The target is the ferredoxin subunit of naphthalene 1,2-dioxygenase, a small bacterial iron-sulfur protein that carries electrons to the oxygenase. The site consists mostly of loops, with a few strand residues and one from a helix. The binder is an antibody Fv.

Target: MVWIKVASAQELSNDEAKTVDVAGYGVALYRIDDEFFATDSMCTHATALLSEGYVEDGCVECPLHQGRFDIRTGKAMCAPVTVDLRTHAVKREGDHIYVLSPAGK

Starting design: VH: QVQLQQSGPRLVRPSQTLSLTCAISGDSIRNLFTAWSWIRQSPSRGLEWLGYTLTGYRGINDYAVSVKSRITVNPDTSRNQFTLQLNSVTPEDTALYYCARYNFAKRLNPFWYWGQGTLVTVSS VL: QSALTQPASVSGSPGQSITISCTGTSSDVGEYLLISWYQQHPDKAPKVLLYDVSKRPSGVSSRFSGSKSGNTASLTISGLQAEDQADYHCSSETRGRNYVFGGGTKLTVL

Modelled complex:
Amino acid sequence: MVWIKVASAQELSNDEAKTVDVAGYGVALYRIDDEFFATDSMCTHATALLSEGYVEDGCVECPLHQGRFDIRTGKAMCAPVTVDLRTHAVKREGDHIYVLSPAGK
Amino acid sequence: QVQLQQSGPRLVRPSQTLSLTCAISGDSIRNLFTAWSWIRQSPSRGLEWLGYTLTGYRGINDYAVSVKSRITVNPDTSRNQFTLQLNSVTPEDTALYYCARYNFAKRLNPFWYWGQGTLVTVSS
Amino acid sequence: QSALTQPASVSGSPGQSITISCTGTSSDVGEYLLISWYQQHPDKAPKVLLYDVSKRPSGVSSRFSGSKSGNTASLTISGLQAEDQADYHCSSETRGRNYVFGGGTKLTVL
């Protein structure tokens, strides 16, 4: 497992998200109350990126069918989504944000 | 500028496997915002989406119900290309086959880029 | 059934307006949200005409407009011209990461 630098902290405001490339793997990076969290960026229900969804109250809403996930845990919160997101470990060192990439893929 | 260049045989015998390749230039098969897709067209059925491959999420594939038991779409990341394999073909699989790029980073640009089309005839 | 239903053909005279419908089934969960339209001339690949119901790519005439009400999307072509004679296909993403095209509509300009 390897830490990958994916962003600077200044690239995101609170309740914003972006898709970052973690060794060829698409991950959504979120900023919530000045903390950073990460999930898989692909919605579990549709071909849609969660980074293009709406972030509010620690949840992200998929932009296509409005399924909601808890960002901190990846838990699917309401229909139509029923399958949880994978979460990824995040650390901050100064202005640099890192996501933990599994070895190999 | 994105370009999709198709290759593969134009005549396939019944019960054999149809194999086509789509080479990508001006973009990467690893693009996190793109599903690499196959679509076919016949006079009787019009346009028919067959399936796609995504590489950036541990390899996601989905296929149309009508072909799901016979189809595979595979990426070849080293050659920046992807393939269609359709097993056990019959004359009903005779069609003009296209590869196409679906961009899902925005809800806004479905199949803007198409390959040139390959007319595949299935007959003995 | 999640297929999109289009009329097989429509016709109009130069200068007139015509509308092509595209109806999804209400039995699918949710509405079809990614309605796109393609124009296809003989021996050519489809070309994106409209996306996200009503948005026009650069270079597409404002004579082409789109709308949606409930499960039915509509393509309207105003001021018909001979070059508009083509096939028109609607499409949408469906549940389960699938994508569907309508059966296509042949437009004849009389």

Numbering runs sequentially along each chain rather than by an antibody scheme. Binder residues are marked VH or VL, and unmarked residues belong to the target. At the outset, VH lies against T19, D21, Y25, G26, M42, T47 and L49, while VL meets L64 and the loop from C43 to T47.

All structures and outcomes here are computed, and each verdict rests on the score of a predicted interface, not on an experiment. Every trial is compared with the working design, the best variant up to that point.

## Trial 1: VH Y57V

VH Y57, in CDR-H2, rests against G26 and M42. With valine in its place, predicted binding is reduced, and the tyrosine stays. The variant cannot be placed reliably on the target, so its contacts are unknown. Valine may be too short to span the surface that the ring covers.

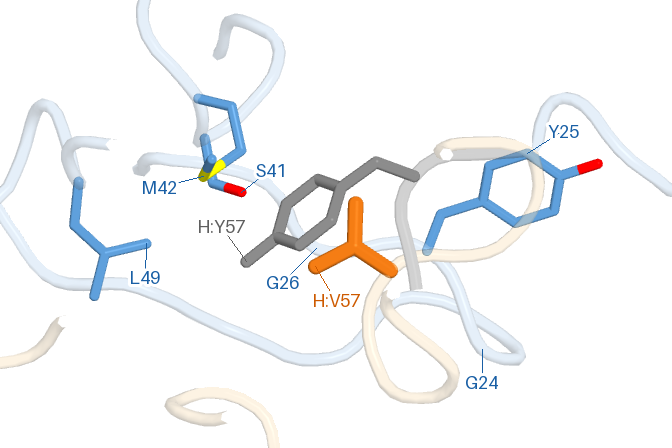
VH Y57V near target G26, M42 and L49, with the old side chain in gray, the new one in orange and the target residues in blue. Only one of the repeated predictions is pictured each time, with dashes for its possible hydrogen bonds; only those that persist from model to model count as bonds in the text.

## Trial 2: VH L32K

Lysine replaces a CDR-H1 leucine that lies against D21 and G26. The modelled interface deteriorates sharply, and the change is dropped. No dependable binding geometry emerges. Lysine could in principle pair with D21, but the cost of partly burying its charge may outweigh any attraction.

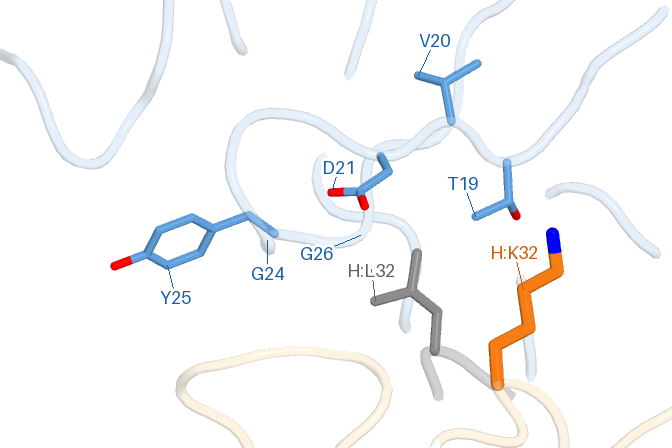
VH L32K beside target T19, D21 and G26.

## Trial 3: VL R95D

This change reverses the charge of a CDR-L3 arginine that only grazes H45 and P80. Predicted binding is essentially unchanged, and the arginine is retained. The aspartate just reaches H45. Elsewhere, VH Y52 gains a hydrogen bond to T47, while VL E93 loses one to the T47 backbone. The position seems too peripheral for its charge to matter.

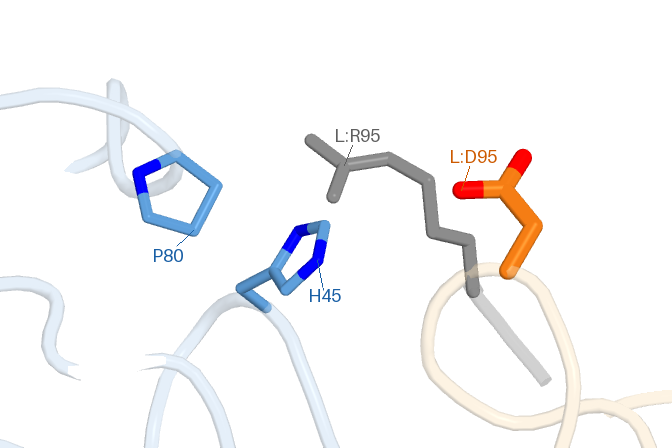
VL R95D with target H45 and P80.

## Trial 4: VH G56V

VH G56, in CDR-H2, forms a backbone-to-backbone hydrogen bond with G26. Valine here is predicted to destabilize the complex and is not kept. It packs against G24 and Y25, but the hydrogen bond disappears, as does the contact of VH L32 with G26. The branched side chain probably holds the two backbones apart.

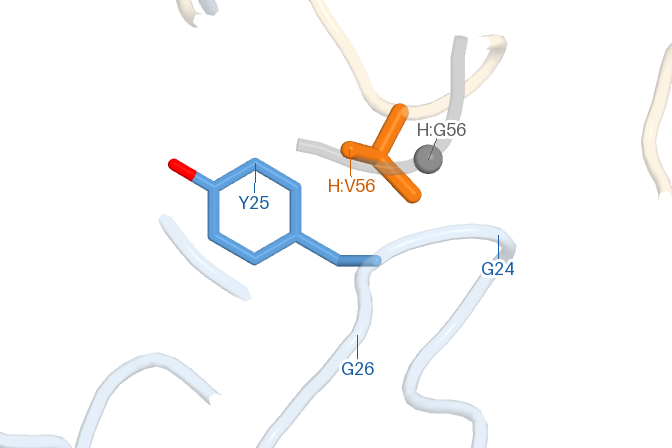
VH G56V next to target G24, Y25 and G26.

## Trial 5: VH G56A

Alanine replaces the same glycine, the backbone partner of G26. The variant is about level by the score, so the working design stands. The hydrogen bond survives, although VH L32 again loses touch with G26. A methyl group appears to fit without bringing any benefit.

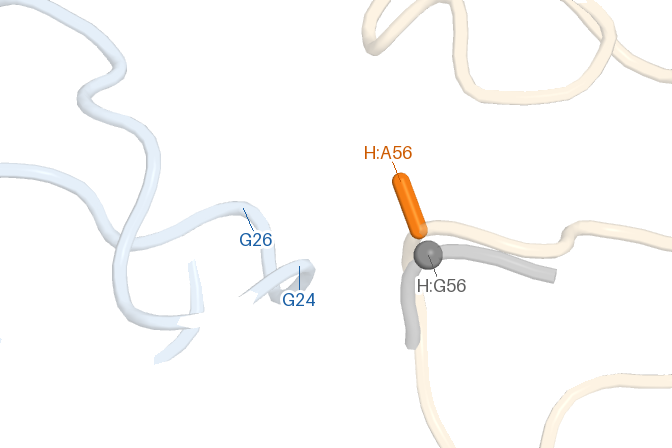
VH G56A with target G24 and G26.

## Trial 6: VL R97Y

VL R97, in CDR-L3, hydrogen-bonds to the backbone of C43 and lies against T44 and A46. Tyrosine leaves predicted binding about the same and is not adopted. It contacts M42, H45, A46 and T47 and bonds to the backbones of C43 and T44. VL G96 gains a backbone hydrogen bond with H45, while VL E93 loses its bond to the T47 backbone. The gains and losses may simply cancel.

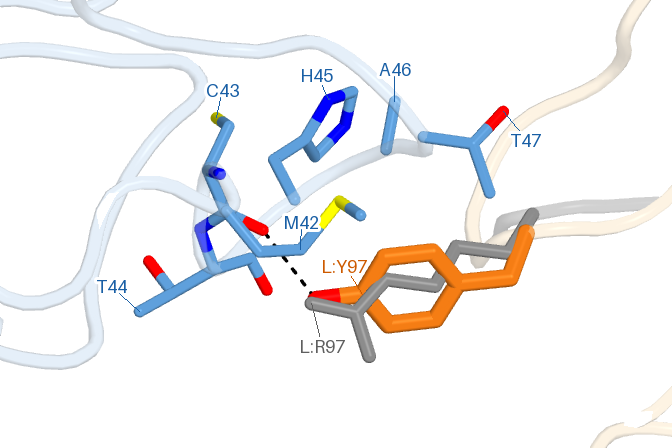
VL R97Y along the target loop from M42 to T47.

## Trial 7: VH F104L

Leucine replaces the CDR-H3 phenylalanine that sits on M42, T47 and L49. Predicted binding is improved, and this variant becomes the working design. The leucine keeps T47 and L49, and VH L54 now meets M42. The bond from VL E93 to the T47 backbone is lost. A smaller hydrophobic side chain plausibly lets the neighboring loops settle more closely on this largely nonpolar patch.

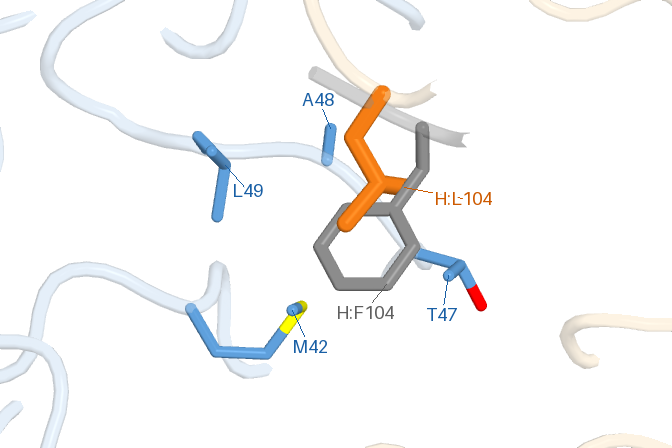
VH F104L facing target M42, T47 and L49.

## Trial 8: VH Y57F/A105L

In the working design, VH Y57 covers G26, M42 and L49, and VH A105 only brushes E52. The double variant is expected to be a much weaker binder, and neither change is kept.

The phenylalanine retains the tyrosine's partners and adds S41, while the new leucine presses on E52. VH L104 gains M42 and VH K106 gains P63, and VH R58 is no longer close to the like charge of R86. However, VH L32 leaves G26 and VH F33 leaves T19. The missing hydroxyl or a nonpolar group crowding a carboxylate could be responsible, but the trial cannot separate them.

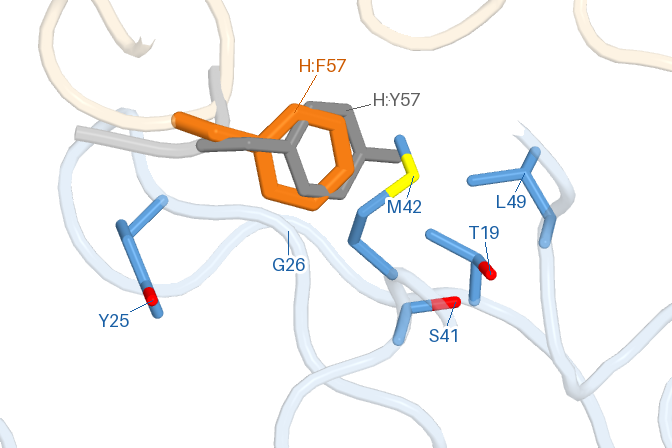
VH Y57F among target G26, S41, M42 and L49.

## Trial 9: VH R58P/R107K

VH R58 lies on Y25, close to the positive charge of R86, and VH R107 hydrogen-bonds to the backbone of P63. With proline and lysine in their respective places, the modelled interface improves greatly. Both changes enter the working design.

The proline still contacts Y25, whereas the lysine only skims E52 and P63. VH L54 loses M42, and VL Y32 loses H65. Relief of charge repulsion, perhaps with a stiffer CDR-H2, is a reasonable explanation, although neither change is tested alone.

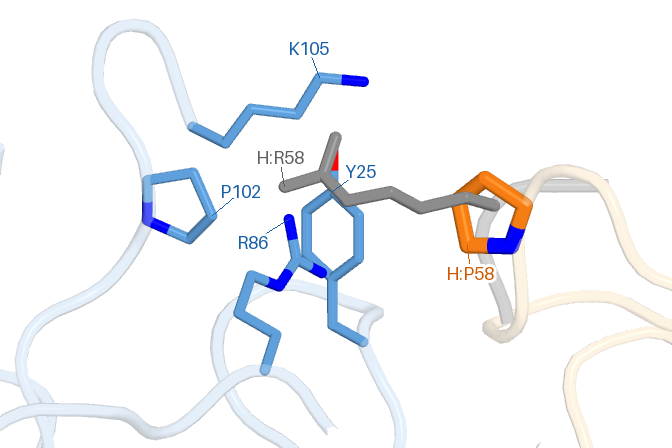
VH R58P with target Y25 and R86.

## Trial 10: VL R97Y

Tyrosine is tried again at VL R97, whose arginine now bonds to the backbones of C43, T44 and A46 and rests on A46 and T47. The result is inferior by the score, so arginine remains. The tyrosine bonds to the backbones of C43, T44 and H45 and contacts H45, A46 and T47. These similar contacts do not explain the decline. The arginine may be better seated than in trial 6, leaving more to lose.

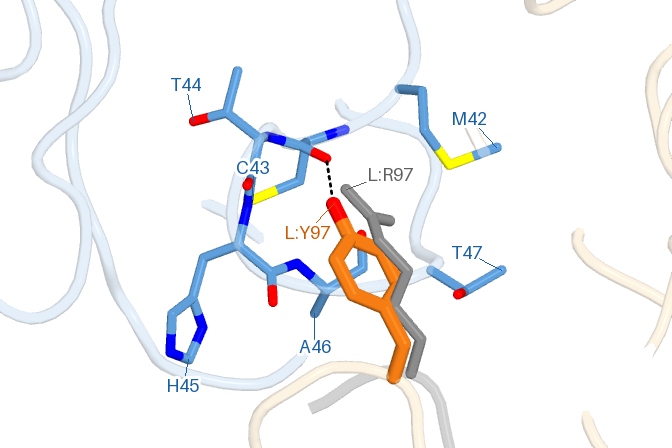
VL R97Y beside target C43, T44, H45, A46 and T47.

## Trial 11: VH T34V

VH T34, in CDR-H1, has no consistent contact with the target. Changing it to valine is predicted to stabilize the complex, and the change is carried forward. Valine has no consistent contact either, so the interface offers no direct explanation. Exchanging a hydroxyl for a methyl group may improve packing within the antibody and steady the loop that carries VH L32 and VH F33.

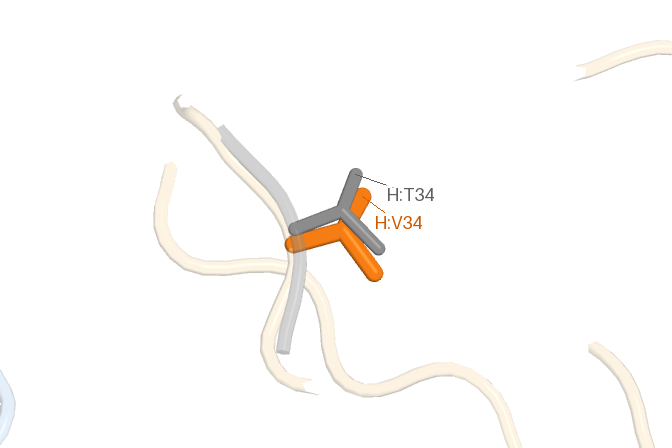
VH T34V, with no target residue near enough to be shown.

## Trial 12: VH L32H

Histidine takes the place of the leucine lying on D21 and G26. Predicted binding is greatly reduced, and the working design keeps leucine. The histidine hydrogen-bonds to D21 and touches D21, G24, Y25 and G26, while VL T94 loses a backbone hydrogen bond to H65. Taken with the lysine result, this suggests that the spot suits a nonpolar side chain despite the adjacent acid. A new hydrogen bond need not repay the cost of stripping water from polar groups.

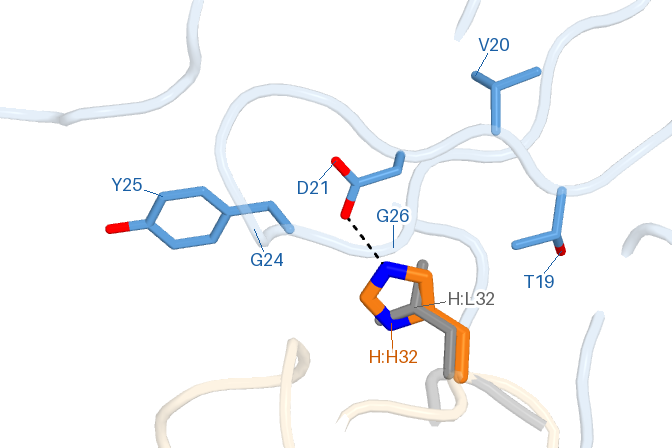
VH L32H against target D21, G24, Y25 and G26.

## Trial 13: VL R95G

Glycine removes a side chain that lightly touches H45, H65 and P80. The modelled interface is about as good as before, and the change is not taken up. Only a faint contact with H65 remains. As with aspartate, the result suggests that this arginine contributes little.

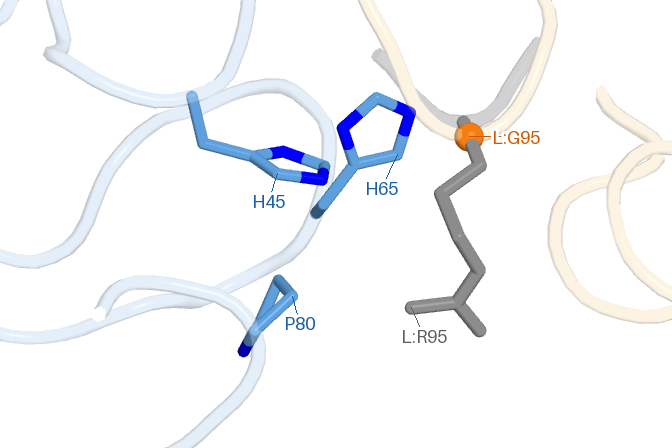
VL R95G near target H45, H65 and P80.

## Trial 14: VH G56P

Proline replaces the glycine that pairs with the backbone of G26. The variant is expected to be a weaker binder and is set aside. The backbone bond persists, VH L54 gains M42 and VL R97 gains packing against T44, but VH L32 loses G26 and VL T94 loses its bond to H65. Preserving the bond to G26 is apparently not enough, and proline's rigid ring may strain the loop in a way that alanine does not.

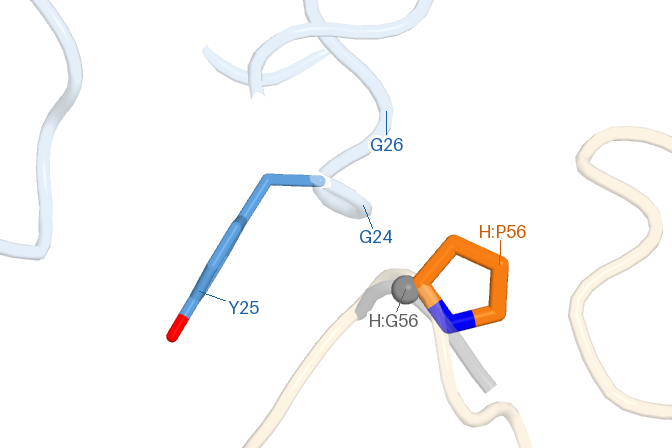
VH G56P alongside target G24, Y25 and G26.

## Trial 15: VH K106N

VH K106, in CDR-H3, hydrogen-bonds to E52 through its backbone. With asparagine, predicted binding is practically unchanged, and lysine stays. The asparagine makes no lasting contact with the target, which suggests that the link to E52 is worth little.

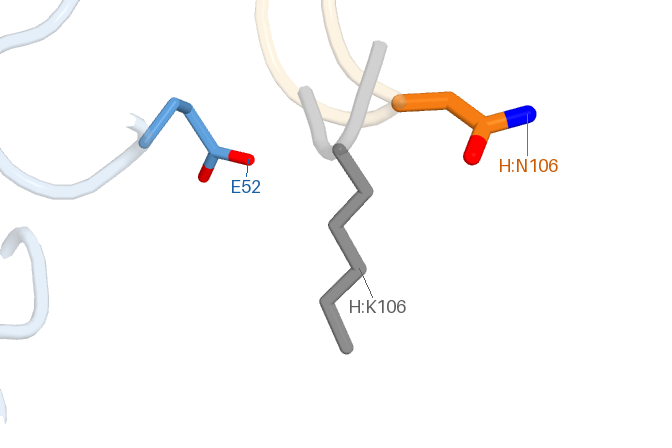
VH K106N with target E52.

## Trial 16: VH Y57V

Valine is tried again at VH Y57, which now spans G26, M42 and L49. The modelled interface deteriorates severely, and the tyrosine is kept. The antibody shifts on the target, leaving valine in glancing contact with G24 and Y25. Hydrogen bonds are lost from VH G56 to G26, VL T94 to H65 and VL R97 to T44. New links from VH L54 to M42, VL E93 to T47 and VL G96 to H45 do not compensate. In line with trial 1, the large ring probably helps fix the orientation of the whole Fv.

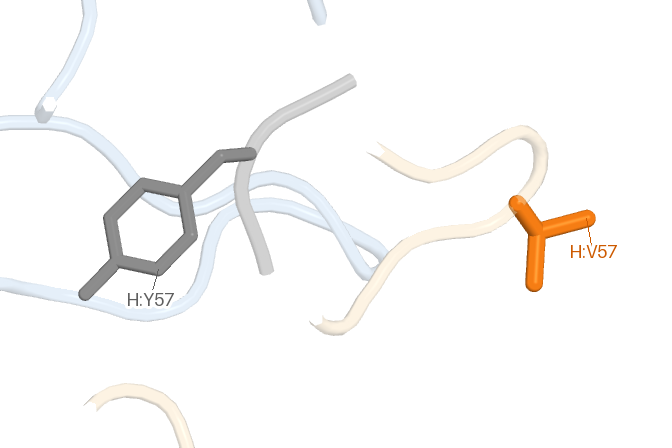
VH Y57V, with the old binder overlaid on the new pose and no target residue near enough to be shown.

## What the target asks of a binder

The best design carries VH T34V/R58P/F104L/R107K with VL unaltered. It is far superior to the starting design by the score, and its interface is predicted with confidence.

Final design: VH: QVQLQQSGPRLVRPSQTLSLTCAISGDSIRNLFVAWSWIRQSPSRGLEWLGYTLTGYPGINDYAVSVKSRITVNPDTSRNQFTLQLNSVTPEDTALYYCARYNLAKKLNPFWYWGQGTLVTVSS VL: QSALTQPASVSGSPGQSITISCTGTSSDVGEYLLISWYQQHPDKAPKVLLYDVSKRPSGVSSRFSGSKSGNTASLTISGLQAEDQADYHCSSETRGRNYVFGGGTKLTVL

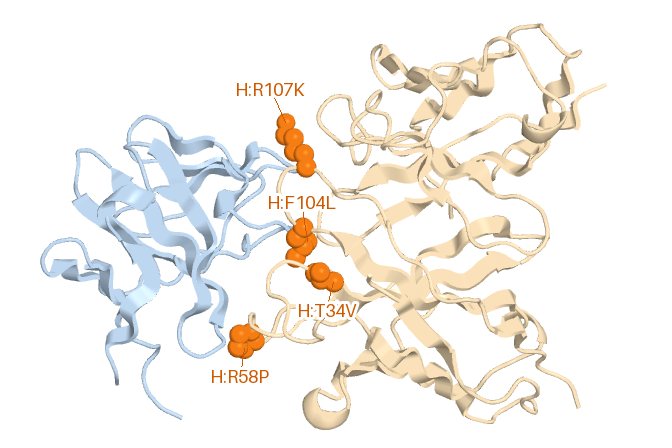
The final complex, with the target in pale blue, the binder in pale orange and the side chains that differ from the start as orange spheres.

The predictions favor a close, largely nonpolar fit around G26, M42 and L49. VH position 57 calls for a large ring, with tyrosine the best supported, and VH position 32 prefers leucine against D21 and G26. VH position 56 suits glycine or alanine, paired with the G26 backbone. Over T47 and L49, leucine is favored above phenylalanine at VH position 104. VH F33 on T19 and L49 and VH I60 on M42 complete this surface, though neither is varied.

The loop from C43 to T47 offers hydrogen bonds, which VL R97 makes to its backbone and VH Y52 to T47. Arginine at VL position 97 matches or exceeds tyrosine, depending on the rest of the design. VL Y32, VL E93 and VL T94 cover L64 to Q66 but are untested. The predictions also favor valine at VH position 34, away from direct contact, and the pair VH R58P/R107K, which removes a positive charge near R86. VL R95 and VH K106 tolerate the replacements tried.

By the same predictions, a designer should avoid lysine or histidine at VH position 32, valine or proline at VH position 56, valine at VH position 57, and the combination VH Y57F/A105L. Extra contacts alone are a poor guide, since several variants acquire them while their predicted binding falls.